The target was a bacterial PIN domain-containing protein.

Target sequence: MIYLDTHIVVWLYSGDIGRLSNLSIALINEHDLFVSPIVILELQYLYEIKRITKKASDVIADLSNRIGLEVCNKDFINIITKATNLKWTRDPFDRIIVSNAALGGDVLVTKDQAMLNNYNNSKW

Starting nanobody (VHH), numbered sequentially rather than by an antibody scheme: ELQLVESGGGLVQAGGSLTVSCAASGRNISTFNIGWSRQAPGKERELVAVILILGTTEYADTVKGRFTISRDNAKNTLYLQMNSLKPEDTAMYYCAARRPPSKEFQYWGQGTQVTVSG

Modelled complex:
């Protein structure tokens, strides 16, 4: 299974495949696709500040139907506990996204350089 | 459960064209890596073309430039347009799908016969 950060979800929703690296495309084509539940909240935030044009529920429903995207059901308390020990970023969305993937040592597809530098299983 | 039914096979003369179709039911084909495999008598099954979840297409060298795979997600249907057909394209053509992370095709149709004469 692989996890996607919020920017990847936005680009997949909008059909902007050209923003994805060749490795990211290969990973998405060949693995079960997951997001942290916190990605839903971040999508809704981006909608409310008008950075995306569709609300989180519409984005998730479309990608679930179109590419089989699933929302992670790992124990949220365990994810948050791991996130409290993550000191290389102050962004609570990023801390939770990384910790959600890291709980099982799973691949995280992200372009974020801080994640790539600090989580060994992040990929671009 | 994903079910696949092929149609459109038949007899065609060398140099001709034919489109085969695969109607899917039970599941959305957009969530699968899906394609066409063929088997000629006495030969092993050969993957001919596949379209991946994000739309990347891959072709066997033997058909590249002559065959075009496409899908219509709204109709839940996969197509193979076959042009410049040769006698060696004669085979049973199967629609096949796999759900990632599996590398093995798990869902197969019954096949449609394509026969190229001359």
């Amino acid at each position: 299974m692989i996890y996607l950060d919020t920017h990847i979800v936005v680009w997949l929703y909008s059909g902007d495949i050209g923003r994805l690296s060749n490795l990211s495309i290969a990973l998405i084509n060949e693995h079960d696709l997951f997001v942290s539940p916190i990605v839903i909240l971040e999508l809704q935030y981006l909608y409310e500040i008008k950075r995306i044009t569709k609300k989180a529920s519409d984005v998730i429903a479309d990608l679930s139907n179109r590419i089989g995207l699933e929302v992670c059901n790992k124990d949220f308390i365990n994810i948050i506990t791991k996130a409290t020990n993550l000191k290389w970023t102050r962004d609570p969305f990023d801390r939770i996204i990384v910790s959600n993937a890291a709980l099982g040592g799973d691949v995280l597809v992200t372009k974020d350089q801080a994640m790539l530098n600090n989580y060994n299983n992040s990929k671009w | 459960e994903l079910q696949l039914v092929e149609s459109g096979g038949g007899l065609v003369q060398a140099g001709g064209s034919l489109t085969v179709s695969c109607a899917a039911s039970g599941r959305n084909i957009s969530t699968f890596n899906i394609g066409w495999s063929r088997q000629a008598p006495g030969k092993e099954r050969e993957l001919v073309a596949v379209i991946l979840i994000l739309g990347t297409t891959e072709y066997a060298d033997t058909v590249k430039g002559r065959f075009t795979i496409s899908r219509d997600n709204a109709k839940n249907t996969l197509y193979l347009q076959m042009n410049s057909l040769k006698p060696e394209d004669t085979a049973m053509y199967y629609c096949a799908a796999r759900r990632p992370p599996s590398k093995e095709f798990q869902y197969w149709g019954q096949g449609t016969q394509v026969t190229v004469s001359g």

All structures and effects on binding described here were computed predictions, and none was measured in a laboratory.

The first round swapped Thr31 to Ile in the binder's CDR1, where the threonine rested against the target's Ile67. The variant came out ahead in the prediction and became the incumbent. The new isoleucine lay against that same residue, so the difference was probably one of chemistry. Isoleucine keeps the branched shape of threonine but has no hydroxyl and a little more hydrocarbon, which should suit a nonpolar neighbor.

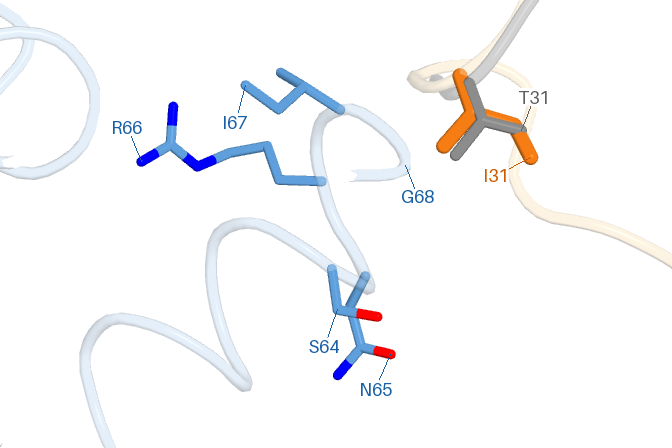
Thr31 to Ile beside target residues Ser64 through Gly68, with the old side chain in gray, the new one in orange and the target's residues in blue. Here and below, any dashes link polar atoms that lie close in one sampled model; the discussion ignores those that don't recur across predictions.

Round two changed Arg98 to His in CDR3. The arginine had formed a salt bridge with the target's Glu30. This swap was predicted to be very harmful, and Arg98 stayed. The variant could not be placed on the target with confidence. Histidine is shorter than arginine and mostly uncharged at neutral pH, so it was probably a poor partner for the glutamate.

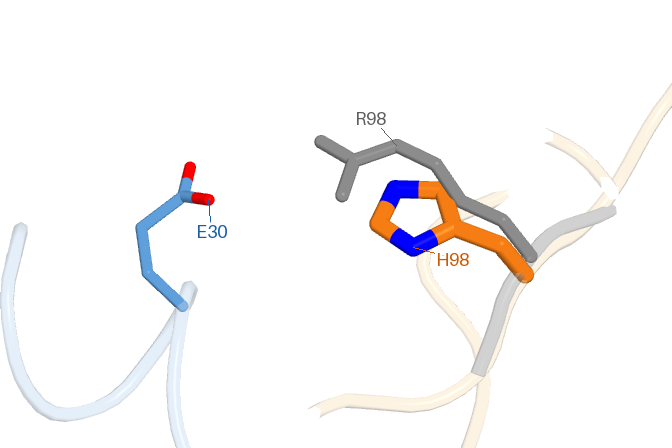
Arg98 to His, shown with the target's Glu30.

Further along CDR3, Pro101 only grazed the target's Glu30 and Asp32. Swapping Pro101 to Leu put the design far behind the incumbent in the prediction, with no reliable bound arrangement to inspect. Such light contacts did not explain so large a loss. Proline restricts the backbone, and it may have held the loop in a shape that its neighbors needed to reach the target.

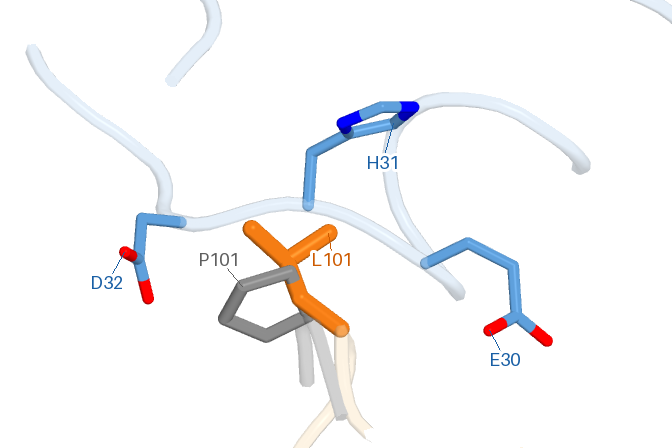
Pro101 to Leu, overlaid on the incumbent's pose near target residues Glu30, His31 and Asp32.

The fourth round took Arg99 to Thr, at a CDR3 position that just brushed Ile67 and Gly68 of the target. The prediction marked the swap as strongly harmful, and it was dropped. Where this variant sat on the target was uncertain, and the old contacts again offered little explanation. The arginine may have supported the loop's conformation or supplied useful positive charge, in ways that a short, neutral threonine could not.

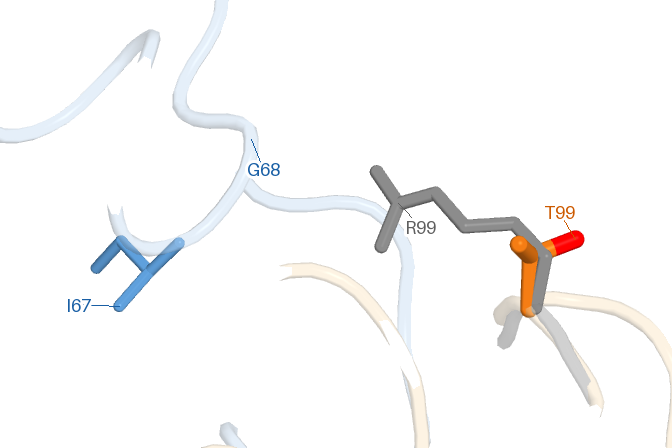
Arg99 to Thr, superimposed on the incumbent's pose beside the target's Ile67 and Gly68.

Next came Leu54 to Gly in CDR2. The leucine nestled among the target's Leu12, Ile25, Ile28 and Asn29, and its backbone made a hydrogen bond to Asn29. In the prediction the glycine variant fell far behind, so the leucine was kept. No convincing complex emerged. Removing the side chain presumably left a largely hydrophobic patch on the target's helices uncovered, and glycine's flexibility may also have loosened the backbone that met Asn29.

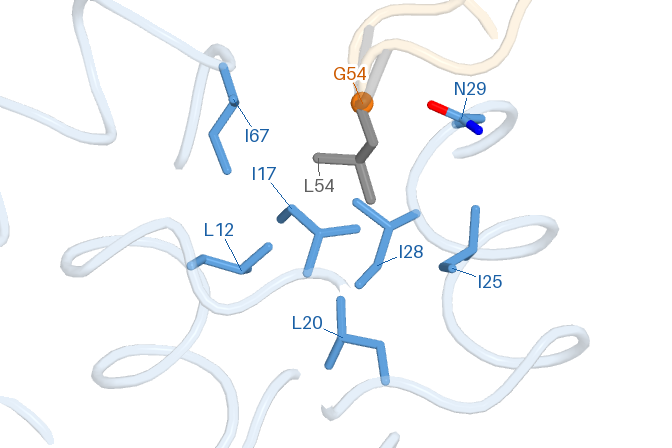
Leu54 to Gly, laid onto the incumbent's pose among target residues including Leu12, Ile25, Ile28 and Asn29.

In round six the swap was Leu52 to Ile, at a CDR2 residue that leaned on the target's Asn29. It was predicted to be severely harmful and was not carried forward. The variant had no dependable placement on the target. Because the two side chains are isomers, shape was a likelier cause than size or polarity. Isoleucine branches at the beta carbon, right next to the backbone, where it may have crowded Asn29 or disturbed CDR2.

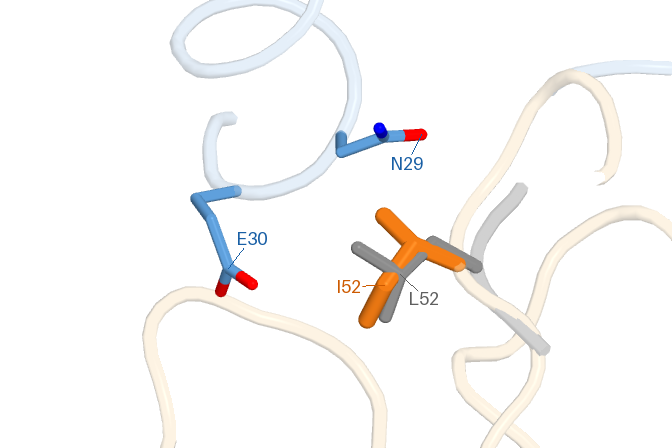
Leu52 to Ile, overlaid on the incumbent's pose with the target's Asn29 and Glu30.

Round seven changed Thr56 to Gln, also in CDR2. The threonine had made only glancing contact with the target's Ile25 and Asn29. This swap was predicted to be helpful, and Gln56 joined Ile31 in the incumbent. The glutamine settled against Ile25 and formed a hydrogen bond with Asn29. Its extra length apparently closed a gap, offering methylene groups to the nonpolar residue and an amide to the polar one.

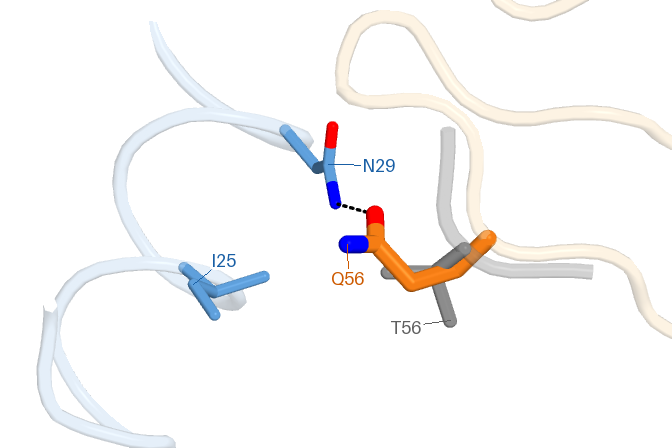
Thr56 to Gln, with target residues Ile25 and Asn29.

Arg98 to His was then tried on this updated incumbent, again replacing the binder residue that formed a salt bridge with the target's Glu30. The variant came out far behind in the prediction and was set aside. His98 kept no consistent contact with the target. That supported the inference that the position needed arginine's reach and charge, even with Gln56 in place.

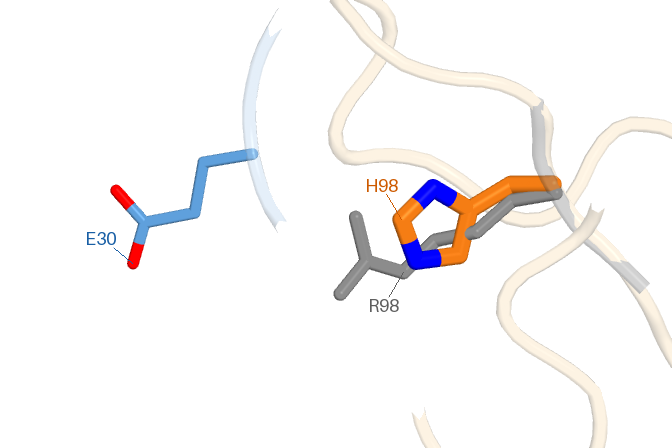
Arg98 to His in close-up with Glu30 of the target.

The ninth round returned to CDR1 with Ile31 to Tyr, where the isoleucine lay against the target's Ile67. Tyrosine was predicted to be very harmful, leaving Ile31 in the incumbent. The modelled complex was too uncertain to read contacts from. Taken with the threonine comparison, this suggested a site suited to a compact nonpolar side chain, with perhaps too little room for a long, rigid aromatic one.

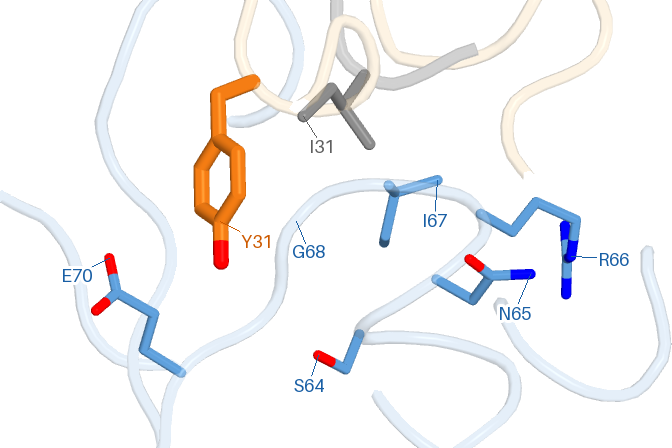
Ile31 to Tyr, alongside target residues Ser64 through Gly68 and Glu70.

Round ten swapped Ile34 to Ser at the end of CDR1, where the isoleucine had no persistent contact with the target. The serine variant came out ahead in the prediction, so the incumbent now carried Ile31, Ser34 and Gln56. Serine did not engage the target either, and the contacts therefore left the gain unexplained. An indirect effect was possible, with a smaller side chain letting CDR1 settle differently against the body of the nanobody.

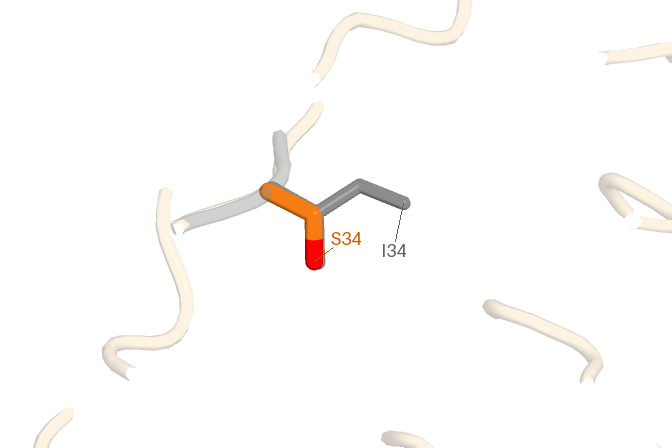
Ile34 to Ser, with no target residue near enough to be drawn.

The following round changed Gln56 to His, replacing the CDR2 side chain that rested on the target's Ile25 and hydrogen-bonded to Asn29. The prediction put histidine far behind, and glutamine was retained. No trustworthy binding arrangement was found. Histidine can also form hydrogen bonds, but its stiff ring probably could not meet both target residues as the flexible glutamine had.

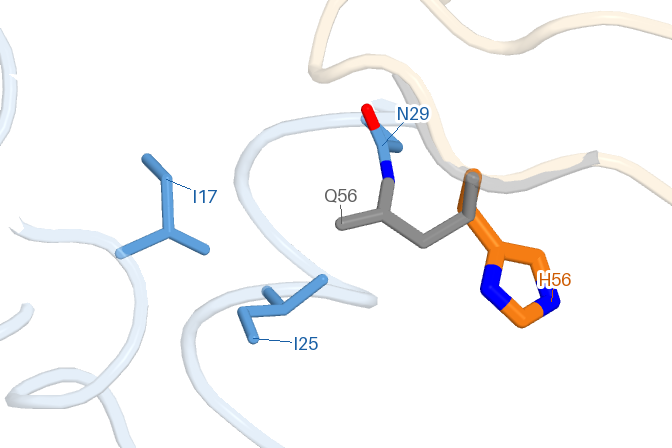
Gln56 to His, superimposed on the incumbent's pose near the target's Ile17, Ile25 and Asn29.

Round twelve took Gln56 to Val, starting from the same contacts with the target's Ile25 and Asn29. This was predicted to be strongly harmful, and the incumbent stood. Valine only skimmed those residues, much as the similarly shaped threonine had, and the hydrogen bond was gone. Across the residues tried here, the likeliest reading was that length, flexibility and a polar tip were needed together.

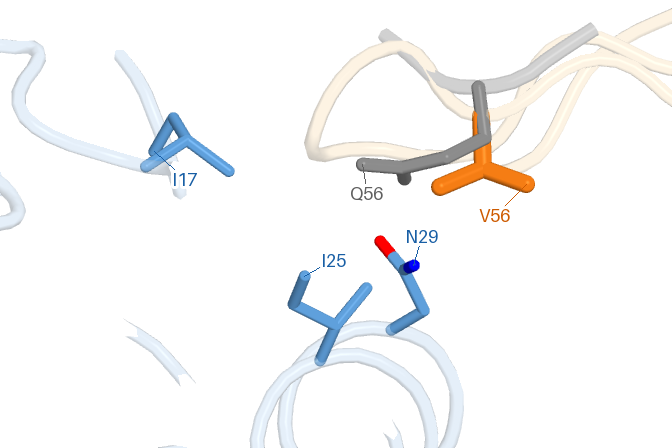
Gln56 to Val, with target residues Ile17, Ile25 and Asn29.

In CDR3, Pro100 sat against the target's Glu30 and His31, and round thirteen swapped Pro100 to Lys. The variant landed far behind in the prediction and was discarded. Its position on the target was unresolved. A positive charge might seem suited to the neighborhood of the target's Glu30 and Asp32, but any attraction was apparently outweighed by losing proline's compact ring and its restraint on the loop.

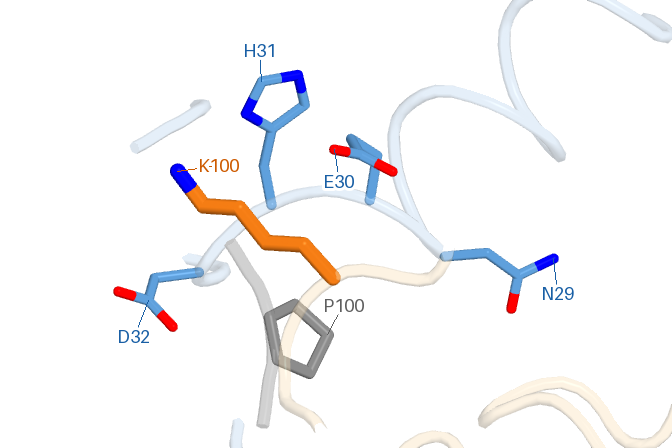
Pro100 to Lys, beside the target's Asn29, Glu30, His31 and Asp32.

Round fourteen changed Pro101 to Ser, at the adjacent binder proline that lightly touched the target's Glu30 and Asp32. The swap was predicted to be harmful, though less so than leucine had been in its own round, and proline stayed. Ser101 gained a hydrogen bond to Asp32, while the binder's Lys103 lost its salt bridge with Glu30. A new local contact thus came with a loss elsewhere in the loop. Both swaps at this position fitted the idea that the proline mainly served to shape CDR3.

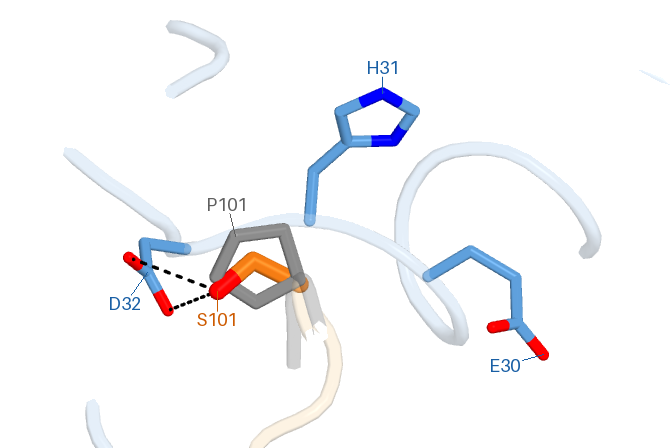
Pro101 to Ser, shown with target residues Glu30, His31 and Asp32.

Leu52 to Lys followed, at the CDR2 position that lay against the target's Asn29. It was predicted to be harmless, coming out about level with the incumbent, which kept its leucine. The lysine preserved the contact with Asn29 and added a salt bridge to the target's Glu30. Like leucine, lysine is unbranched at the beta carbon, which may explain why it fitted. The salt bridge perhaps added little because the binder's Arg98 and Lys103 already paired with that glutamate, and because drawing a charge out of water has a cost.

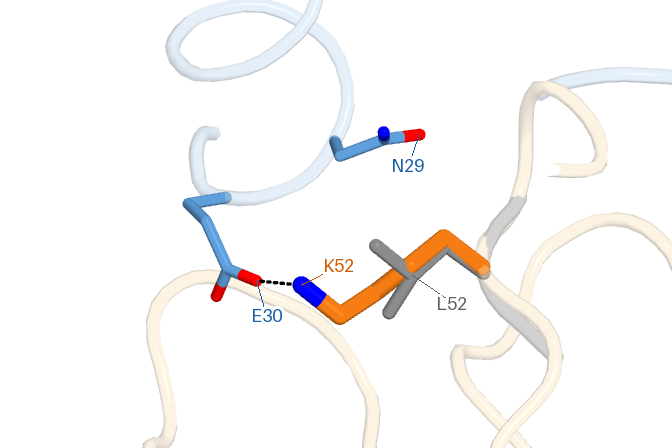
Leu52 to Lys, with the target's Asn29 and Glu30.

Round sixteen swapped Pro100 to His, replacing the CDR3 ring that pressed against the target's Glu30 and His31. The prediction found this highly harmful, so the incumbent was unchanged. The variant lacked a well-defined position on the target. With both a flexible cation and an aromatic ring faring poorly here, the loss of proline's particular geometry was the simplest shared explanation.

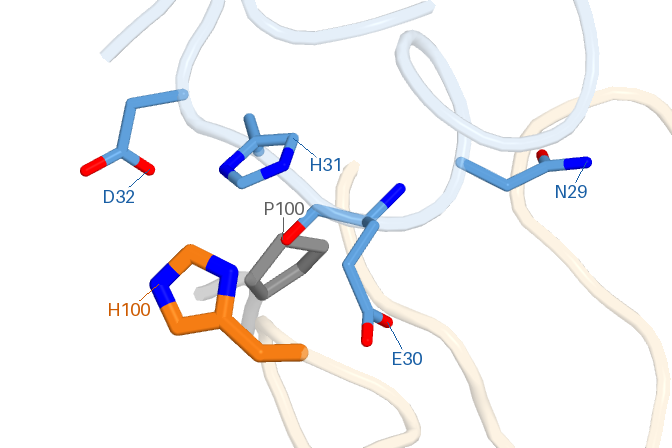
Pro100 to His, near target residues Asn29 through Asp32.

Round seventeen repeated Leu52 to Ile, now in a binder carrying Ser34 and Gln56, with the leucine still resting on the target's Asn29. The variant came out far behind in the prediction and was not kept. Once more, no credible complex was obtained. Since lysine had been tolerated and isoleucine had fared badly in both backgrounds, branching next to the backbone remained the probable cause.

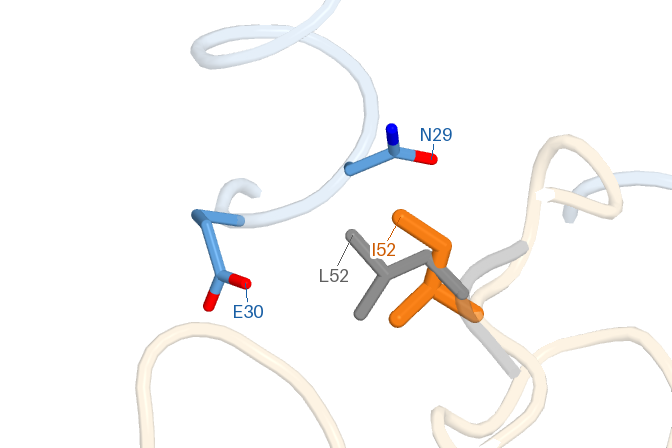
Leu52 to Ile in close-up with Asn29 and Glu30 of the target.

The best design of the series combined Thr31 to Ile, Ile34 to Ser and Thr56 to Gln. It came out far ahead of the starting nanobody in the prediction, and its interface was modelled with confidence.

Final sequence: ELQLVESGGGLVQAGGSLTVSCAASGRNISIFNSGWSRQAPGKERELVAVILILGQTEYADTVKGRFTISRDNAKNTLYLQMNSLKPEDTAMYYCAARRPPSKEFQYWGQGTQVTVSG

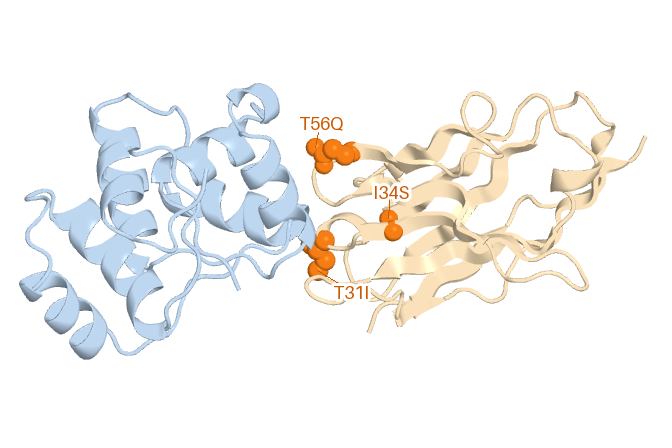
The whole final complex, with the target in pale blue, the binder in pale orange and the changed side chains Ile31, Ser34 and Gln56 as orange spheres.

Overall, the predictions favored a binder that gathered CDR2 around the target's Asn29 and the hydrophobic helical surface beside it. Binder Leu54 supplied the nonpolar bulk to cover Leu12, Ile25 and Ile28, while the backbones of binder Ile53 and Leu54 hydrogen-bonded to Asn29. Position 56 did best with the long, flexible amide of glutamine, which reached both Ile25 and Asn29. Position 52 accepted leucine or lysine, both unbranched at the beta carbon.

In CDR1, the predictions favored a compact hydrophobic residue at position 31, where isoleucine met the target's Ile67 and Gly68, and they preferred serine to isoleucine at position 34, away from the interface. The binder's Asn28 and Ser30 hydrogen-bonded to the target backbone around Asn65 and Arg66, and its Asn33 did so at Asn29, although none of these was varied. In CDR3, the favored arrangement had the long, positively charged Arg98 and Lys103 paired with the target's Glu30, and Arg99, Pro100 and Pro101 left intact between them.

The predictions weighed against tyrosine at binder position 31, isoleucine at 52, glycine at 54, histidine or a short branched residue at 56, histidine at 98, threonine at 99 and every replacement tried for the CDR3 prolines. Nor did they reward an added polar contact for its own sake: the salt bridge from Lys52 left the design level, and the hydrogen bond from Ser101 did not make up for losing the proline.